User: The target is the bacterial divalent-cation tolerance protein CutA: MRLIMCSCPKEVADTIANAVVESRLAALVNAVSGVKTTSLRKEAPCVQEETVLFIQTPIEHLEPLFELLASLHPSKAPAIIALPITSGNYEYLKWAEETLVSQTRTNNSSEI
The starting antibody Fv is: VH: QVQLVQSGSEVKKPGASVTVSCKASGYTFLFYAIHWVRQAPGQGLEWIGWILPGSGFTNYGQKFEDRVSMTRETSISTAYMELRSLRSDDTAVYYCLTLVIYYGRSFFYWGQGTLVTVSS VL: DIQMTQSPSTLSASVGDRVTITCRASQTINSYLAWYQQKPGKAPNILIYKSPNLYNGVPARFSGGGSGTEFTLTISGLQPDDFATYYCQQYYNSAWTFGQGTKVEIK

Modelled complex:
Amino acid sequence: MRLIMCSCPKEVADTIANAVVESRLAALVNAVSGVKTTSLRKEAPCVQEETVLFIQTPIEHLEPLFELLASLHPSKAPAIIALPITSGNYEYLKWAEETLVSQTRTNNSSEI
Amino acid sequence: QVQLVQSGSEVKKPGASVTVSCKASGYTFLFYAIHWVRQAPGQGLEWIGWILPGSGFTNYGQKFEDRVSMTRETSISTAYMELRSLRSDDTAVYYCLTLVIYYGRSFFYWGQGTLVTVSS
Amino acid sequence: DIQMTQSPSTLSASVGDRVTITCRASQTINSYLAWYQQKPGKAPNILIYKSPNLYNGVPARFSGGGSGTEFTLTISGLQPDDFATYYCQQYYNSAWTFGQGTKVEIK
Repeated sequence: MRLIMCSCPKEVADTIANAVVESRLAALVNAVSGVKTTSLRKEAPCVQEETVLFIQTPIEHLEPLFELLASLHPSKAPAIIALPITSGNYEYLKWAEETLVSQTRTNNSSEI
Repeated sequence: QVQLVQSGSEVKKPGASVTVSCKASGYTFLFYAIHWVRQAPGQGLEWIGWILPGSGFTNYGQKFEDRVSMTRETSISTAYMELRSLRSDDTAVYYCLTLVIYYGRSFFYWGQGTLVTVSS
Repeated sequence: DIQMTQSPSTLSASVGDRVTITCRASQTINSYLAWYQQKPGKAPNILIYKSPNLYNGVPARFSGGGSGTEFTLTISGLQPDDFATYYCQQYYNSAWTFGQGTKVEIK
């Protein structure tokens, strides 16, 4: 399991969260609004308001998740990082993984 | 089945504007970007920009920023691209397309193309 | 913008030949590269996504190679239906860019 942190403009955050869940790449997405991001832009500090998404996904879904996030993120260098989940509540992590696995093969669905 | 169906061909004079429509079906229109690409006769593919239909957020290629507007009508799952101040070198086939990621698989869908001819 | 450079611009070949088209990116795009085939008057058809993955329904004579900044499309045993123009495309970020194209012609 990996924890993904994605910072994005507030205008795209809801769409990204919905697409991730609809695509079966994570069981849920946490969104934190009102995040103040300070960075350098052209030699000067710049403050922006952003939304931060936290996404928990199995390792096998990591690459398609990065592909989806990059496709919906307006930046050419999107702030997408992954952290290992070393431990957690067993029932929660089991549920998150099992929800996704049960839907990937048994439905025999290719979205047409 | 996913389909992107574009409006019909257009003939315009220099200085005019054109709007091409792209009606989407078979997937959740609000969740995936609609990209616009054009191809002049005998030339390659040129990216114009994209719109995120859920919010209306747009991102334009630098070449087109001053002349393009992308919009959508969510109730009919339709995206629009307007190109203003047309020149003869804007003559091209215009395509809409989307990348849908579903069950960890990537699907690229293209509209059929719309020929826009700019001539006096 | 990430620049995509294809070579060669035109390639002459015979049925049965093995041909290779090269695409170079101006920076790493990992494996987020697609290959398209286009015939006159038609929209491009995808062959390869996230190189080297073969898109569903595409014949096995098409194969993708490379990663990072250097990518190839190989056609093993060229067929009459394969005389077309081929484009690479990066989708490493949302500001998509395409190679200028490679026309494969009958020798």
Where do they meet?

Model: Mainly along CutA's helical stretches around E22 and E67, and the loop carrying P74 and K76. Numbering is sequential along each chain; antibody residues are marked heavy or light, and unmarked ones are CutA's. Every structure and binding outcome here is a prediction from a modeled interface, not a measurement. Each variant is compared with its parent, the best design so far.

User: Light Y91, in CDR-L3, rests against E67 and hydrogen-bonds to it. Does light Y91D still hold onto the target as well?

Model: No, it is predicted to hold on far less well, and no reliable complex emerges. Aspartate probably sacrifices both the ring and the hydrogen bond while setting a negative charge beside E67.

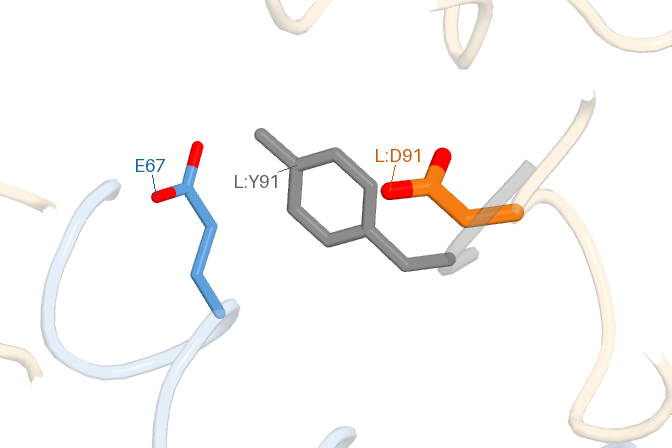
Light Y91D near E67, with the old side chain gray, the new one orange and target residues blue. Dashes in these pictures mark polar contacts in a single prediction; the text follows the consensus of the predictions, so the two can differ.

User: Heavy G26, in CDR-H1, has no lasting contact. Heavy I101, in CDR-H3, touches E67 and L68, and its backbone bonds to S23. Is heavy G26S/I101L beneficial, detrimental or neutral?

Model: Detrimental, by prediction. The serine stays uninvolved, and the leucine keeps S23 and L68 but loses E67. Heavy T28 and Y32 lose their hydrogen bonds to E22, though light K50 gains a salt bridge to E63. Either substitution could be responsible.

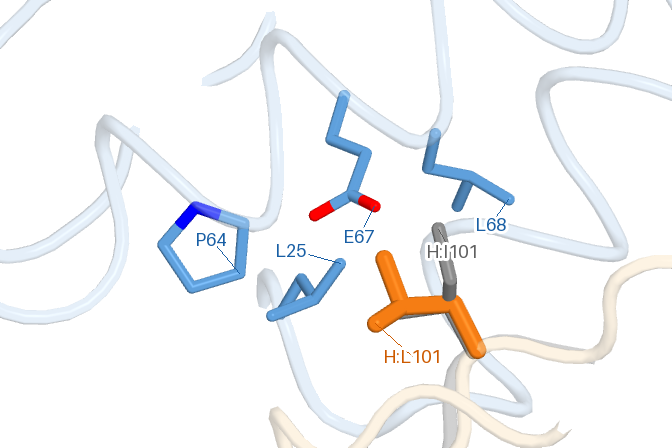
Heavy I101L with L25, P64, E67 and L68.

User: Heavy Y103, in CDR-H3, lies against R24 and Q103 and bonds to S23, backbone to backbone. Is heavy Y103S a weaker or stronger partner?

Model: Apparently neither, as modeled. Serine gives up the ring's contacts but keeps the backbone bond, and heavy Y102 picks up R24, so the ring seems dispensable.

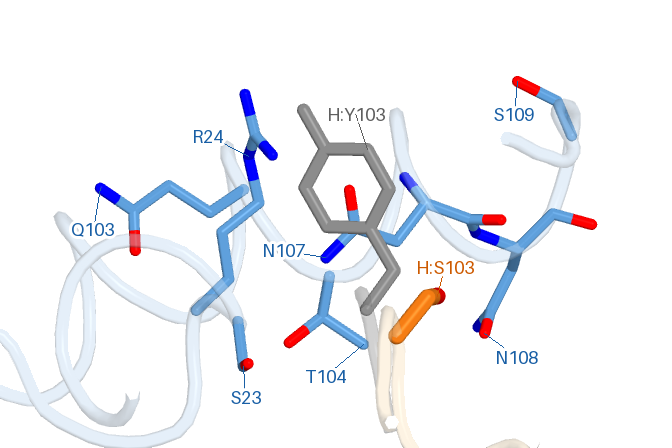
Heavy Y103S with S23, R24, Q103 and T104.

User: Heavy F31, in CDR-H1, covers N18, A19 and E22. Is heavy F31Y worth pursuing?

Model: Not for binding, which is predicted to be unchanged. Tyrosine covers the same patch, and its hydroxyl finds no evident partner. New contacts elsewhere, with T104 and I112, bring no apparent benefit.

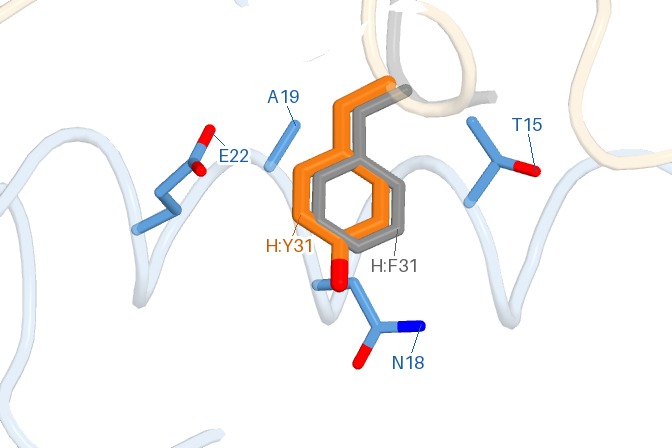
Heavy F31Y with T15, N18, A19 and E22.

User: Heavy L30, in CDR-H1, grazes T15. Light N93, in CDR-L3, touches K76 and hydrogen-bonds to its backbone. Is heavy L30A/light N93L stronger or weaker than the parent?

Model: Weaker, the model predicts. Alanine still grazes T15, while leucine touches K76 but cannot make the hydrogen bond. Light A95 leaves K76, and light K50 trades its salt bridge with E67 for one with E63. These polar losses may explain the drop, but neither substitution is isolated.

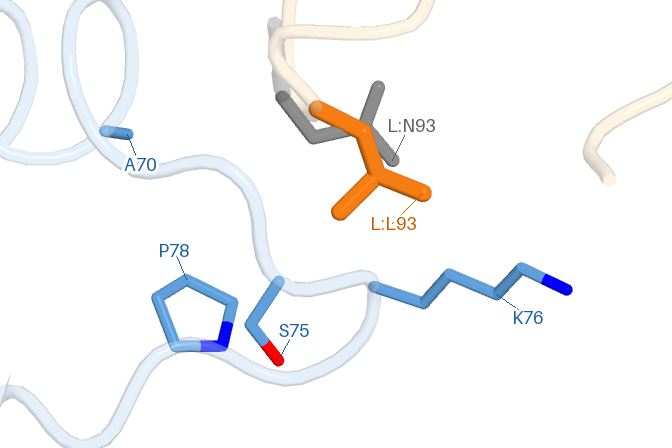
Light N93L with A70, S75, K76 and P78.

User: Light S94, in CDR-L3, hydrogen-bonds to the backbone of H73, while heavy G26 lacks a steady partner. How does binding shift, if at all, with heavy G26I/light S94Q?

Model: Predicted binding shifts downward. Isoleucine finds no partner. Glutamine touches P74 and bonds to its backbone, while heavy W50 loses P74. Despite new links to T15 and E63, heavy T28 and Y32 again release E22. Both heavy G26 variants share that loss, hinting that glycine helps shape CDR-H1, though neither changes it alone.

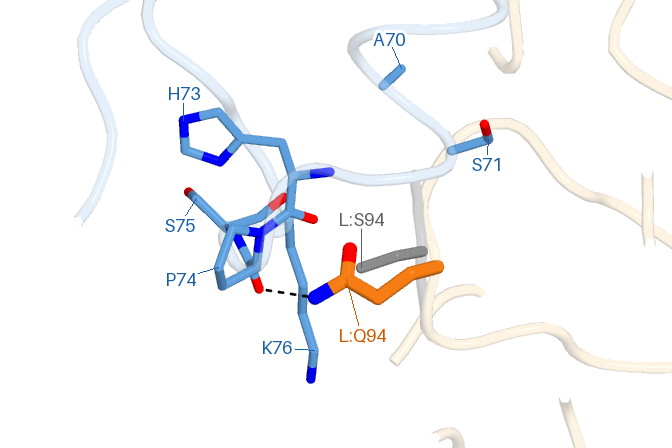
Light S94Q with H73, P74, S75 and K76.

User: Heavy L52, in CDR-H2, sits against V12 and T15, and light S94 has its bond to H73. Does heavy L52Q/light S94G hold on as well as the parent?

Model: No, predicted binding is far poorer, with no trustworthy docked structure. Glutamine may be too polar for the V12 patch, and glycine may loosen CDR-L3. Their effects cannot be separated.

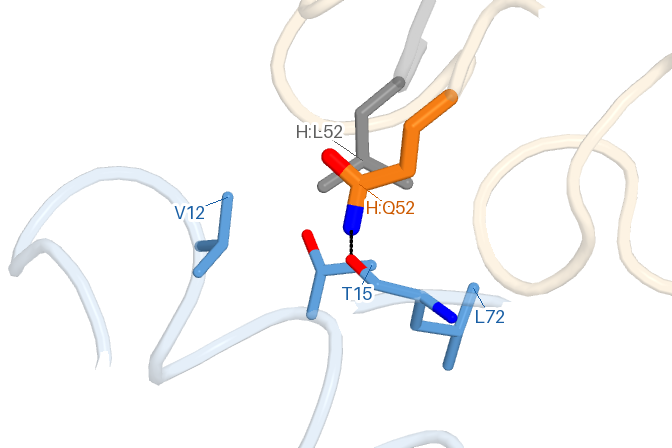
Heavy L52Q with V12, T15 and L72.

User: In CDR-H3, heavy Y102 touches E22, and heavy Y103 contacts S23, R24 and Q103. Which label fits heavy Y102L/Y103F: beneficial, detrimental or neutral?

Model: Neutral, in the prediction. Leucine meets S23 and I112 instead, while phenylalanine keeps the S23 backbone bond and touches R24, R105 and E111. Neither hydroxyl seems essential.

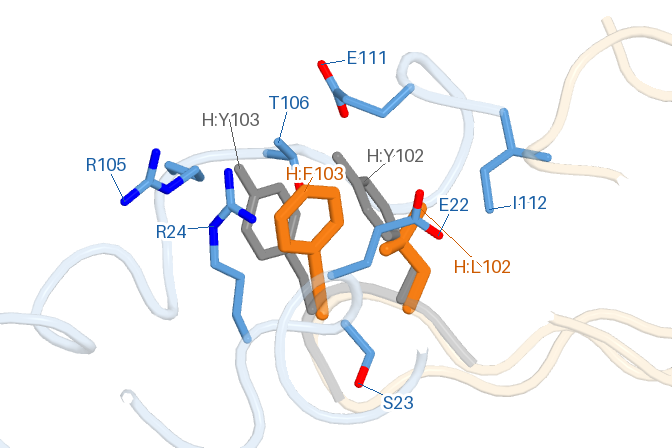
Heavy Y102L/Y103F with E22, S23, R24, R105, E111 and I112.

User: Heavy F57, in CDR-H2, spans E11, V12 and P74. Does heavy F57L make a weaker or stronger partner?

Model: Weaker, it appears from the model. Leucine keeps V12 and P74 but misses E11. Heavy S55 also loses its bond to E11's backbone, and heavy L52 leaves T15. The broader ring probably helps seat the whole loop.

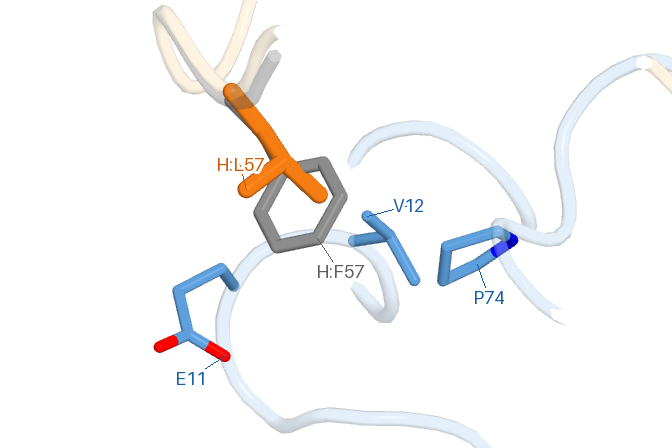
Heavy F57L with E11, V12 and P74.

User: Heavy T28, in CDR-H1, hydrogen-bonds to E22, beside heavy F31 on its patch. Is heavy T28S/F31Y worth pursuing?

Model: Not for binding; the prediction stays level. Serine touches E22 and preserves the bond, and tyrosine again covers N18, A19 and E22. Threonine's methyl group seems unnecessary.

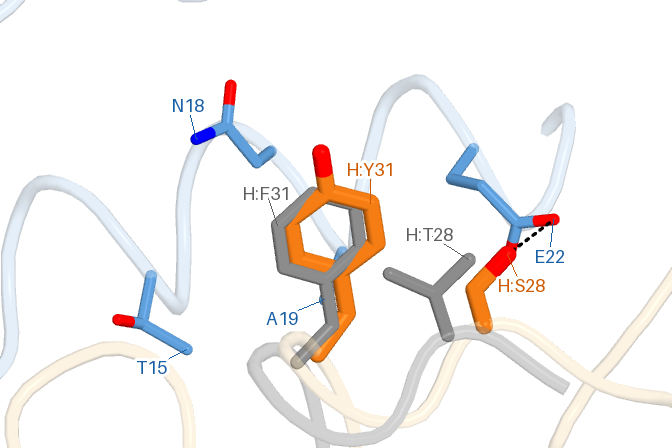
Heavy T28S/F31Y with T15, N18, A19 and E22.

User: Heavy F31L replaces the ring over N18, A19 and E22 with an aliphatic side chain. Is it a stronger or weaker binder?

Model: Neither, it is predicted to be about on par. Leucine keeps those contacts, although heavy Y32 loses its bond to E22. Nonpolar bulk appears sufficient here.

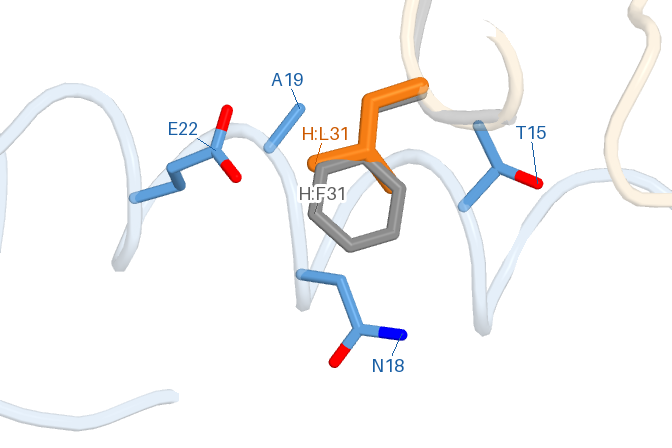
Heavy F31L with T15, N18, A19 and E22.

User: Light Y92, in CDR-L3, only brushes A70. How does binding shift, if at all, with light Y92P?

Model: It shifts upward in the prediction, and this variant becomes the parent. Proline nestles against E67, A70 and S71. Light K50 leans on E67, and heavy L52 trades T15 for L72, while light S94 loses its H73 bond and light A95 leaves K76. The compact ring probably fits the helix better and may stiffen the loop.

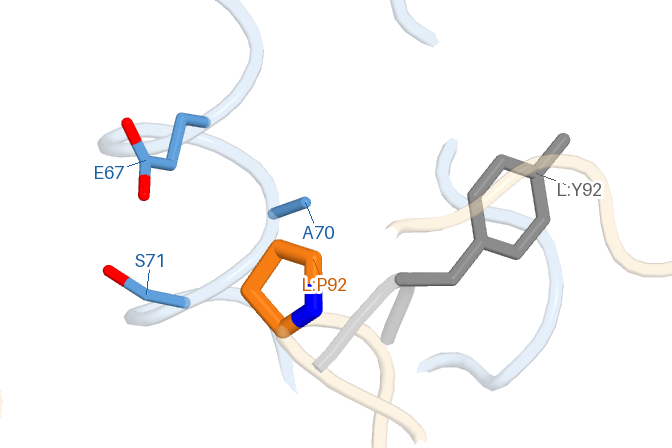
Light Y92P with E67, A70 and S71.

User: In this parent, heavy F31 still covers N18, A19 and E22. Does heavy F31E hold on as well?

Model: No, it is expected to bind far more weakly, and the model finds no dependable arrangement. Glutamate likely repels E22 and covers A19 poorly.

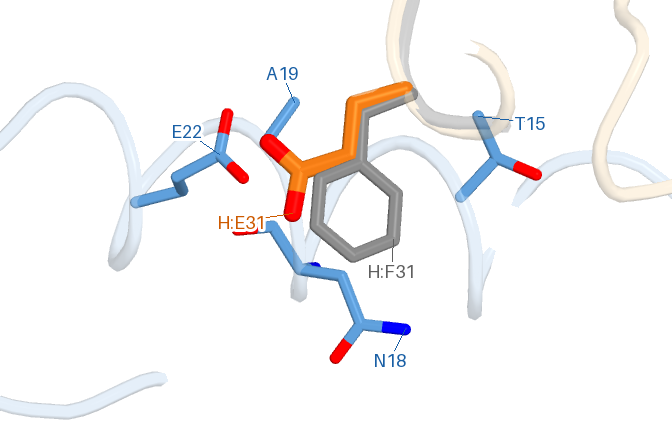
Heavy F31E, overlaid on the parent's pose, with T15, N18, A19 and E22.

User: And heavy F31Y, at that same patch with light Y92P present: beneficial, detrimental or neutral?

Model: Neutral, as predicted before. Tyrosine keeps the same contacts, so either ring seems to serve.

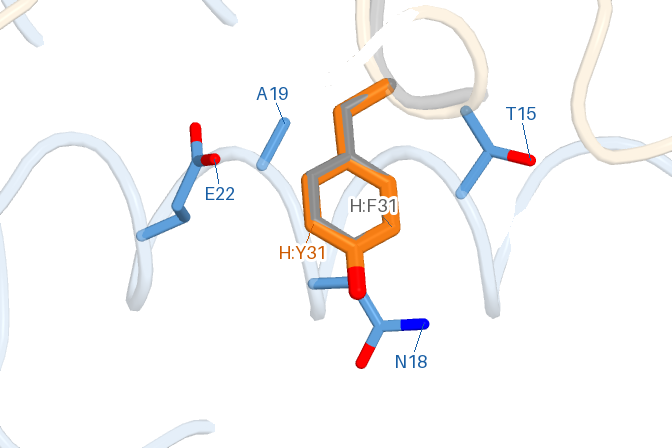
Heavy F31Y beside T15, N18, A19 and E22.

User: Heavy Y103 now touches R24, Q103 and T104, with a hydrogen bond to R24 and the backbone bond to S23. Light K50, in CDR-L2, leans on E67 and salt-bridges to it. Is heavy Y103R/light K50R a weaker or stronger partner?

Model: Stronger, the model suggests, so both substitutions are kept. Heavy R103 retains the S23 bond and its neighbors, and hydrogen-bonds to the backbones of L100 and Q103, although it puts a like charge near R24. Light R50 keeps the salt bridge and extends over E63 and P64. Heavy L99 gains E67, while heavy Y32 and S55 lose their bonds to S23 and E11, respectively. Arginine's reach and hydrogen-bond donors may help at either position, but neither substitution can be credited alone.

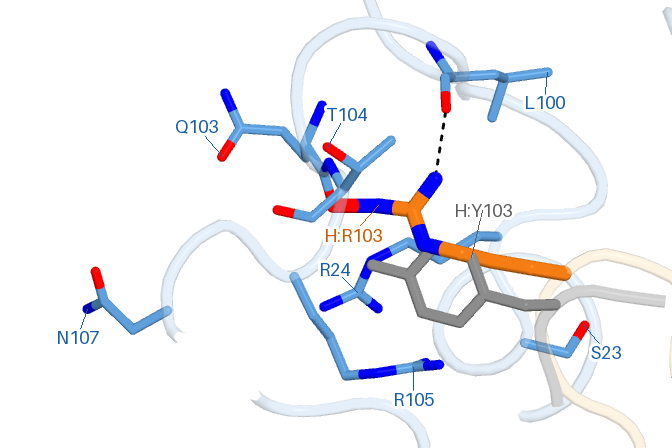
Heavy Y103R with S23, R24, L100, Q103 and T104.

User: Which design is best overall?

Model: The one combining light Y92P, light K50R and heavy Y103R. It has a confidently modeled interface and is predicted to bind far better than the start: VH: QVQLVQSGSEVKKPGASVTVSCKASGYTFLFYAIHWVRQAPGQGLEWIGWILPGSGFTNYGQKFEDRVSMTRETSISTAYMELRSLRSDDTAVYYCLTLVIYRGRSFFYWGQGTLVTVSS VL: DIQMTQSPSTLSASVGDRVTITCRASQTINSYLAWYQQKPGKAPNILIYRSPNLYNGVPARFSGGGSGTEFTLTISGLQPDDFATYYCQQYPNSAWTFGQGTKVEIK

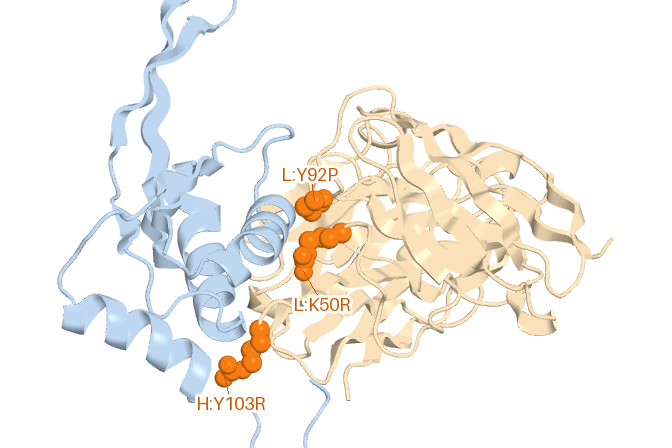
The final complex, with the target pale blue, the binder pale orange and changed side chains as orange spheres.

User: What does CutA want from a binder?

Model: The predictions favor surrounding E67 with hydrogen-bond donors and positive charge, from light Y91, light R50 and heavy S106, supported by light Y32, heavy I101 and a compact proline at light 92. Around E22, they favor a small hydroxyl at heavy 28 and phenylalanine, tyrosine or leucine at heavy 31. The V12 and P74 surface suits the nonpolar heavy W50, L52 and F57, with the ring preferred at heavy 57. Heavy 103 bonds to S23 through its backbone and tolerates varied side chains; arginine there is favored together with light R50.

Avoid acidic residues at light 91 and heavy 31, where they face the target's glutamates. Changes at heavy G26, L30, L52 and I101 or light N93 and S94 also call for caution, though their predicted losses come only from paired substitutions.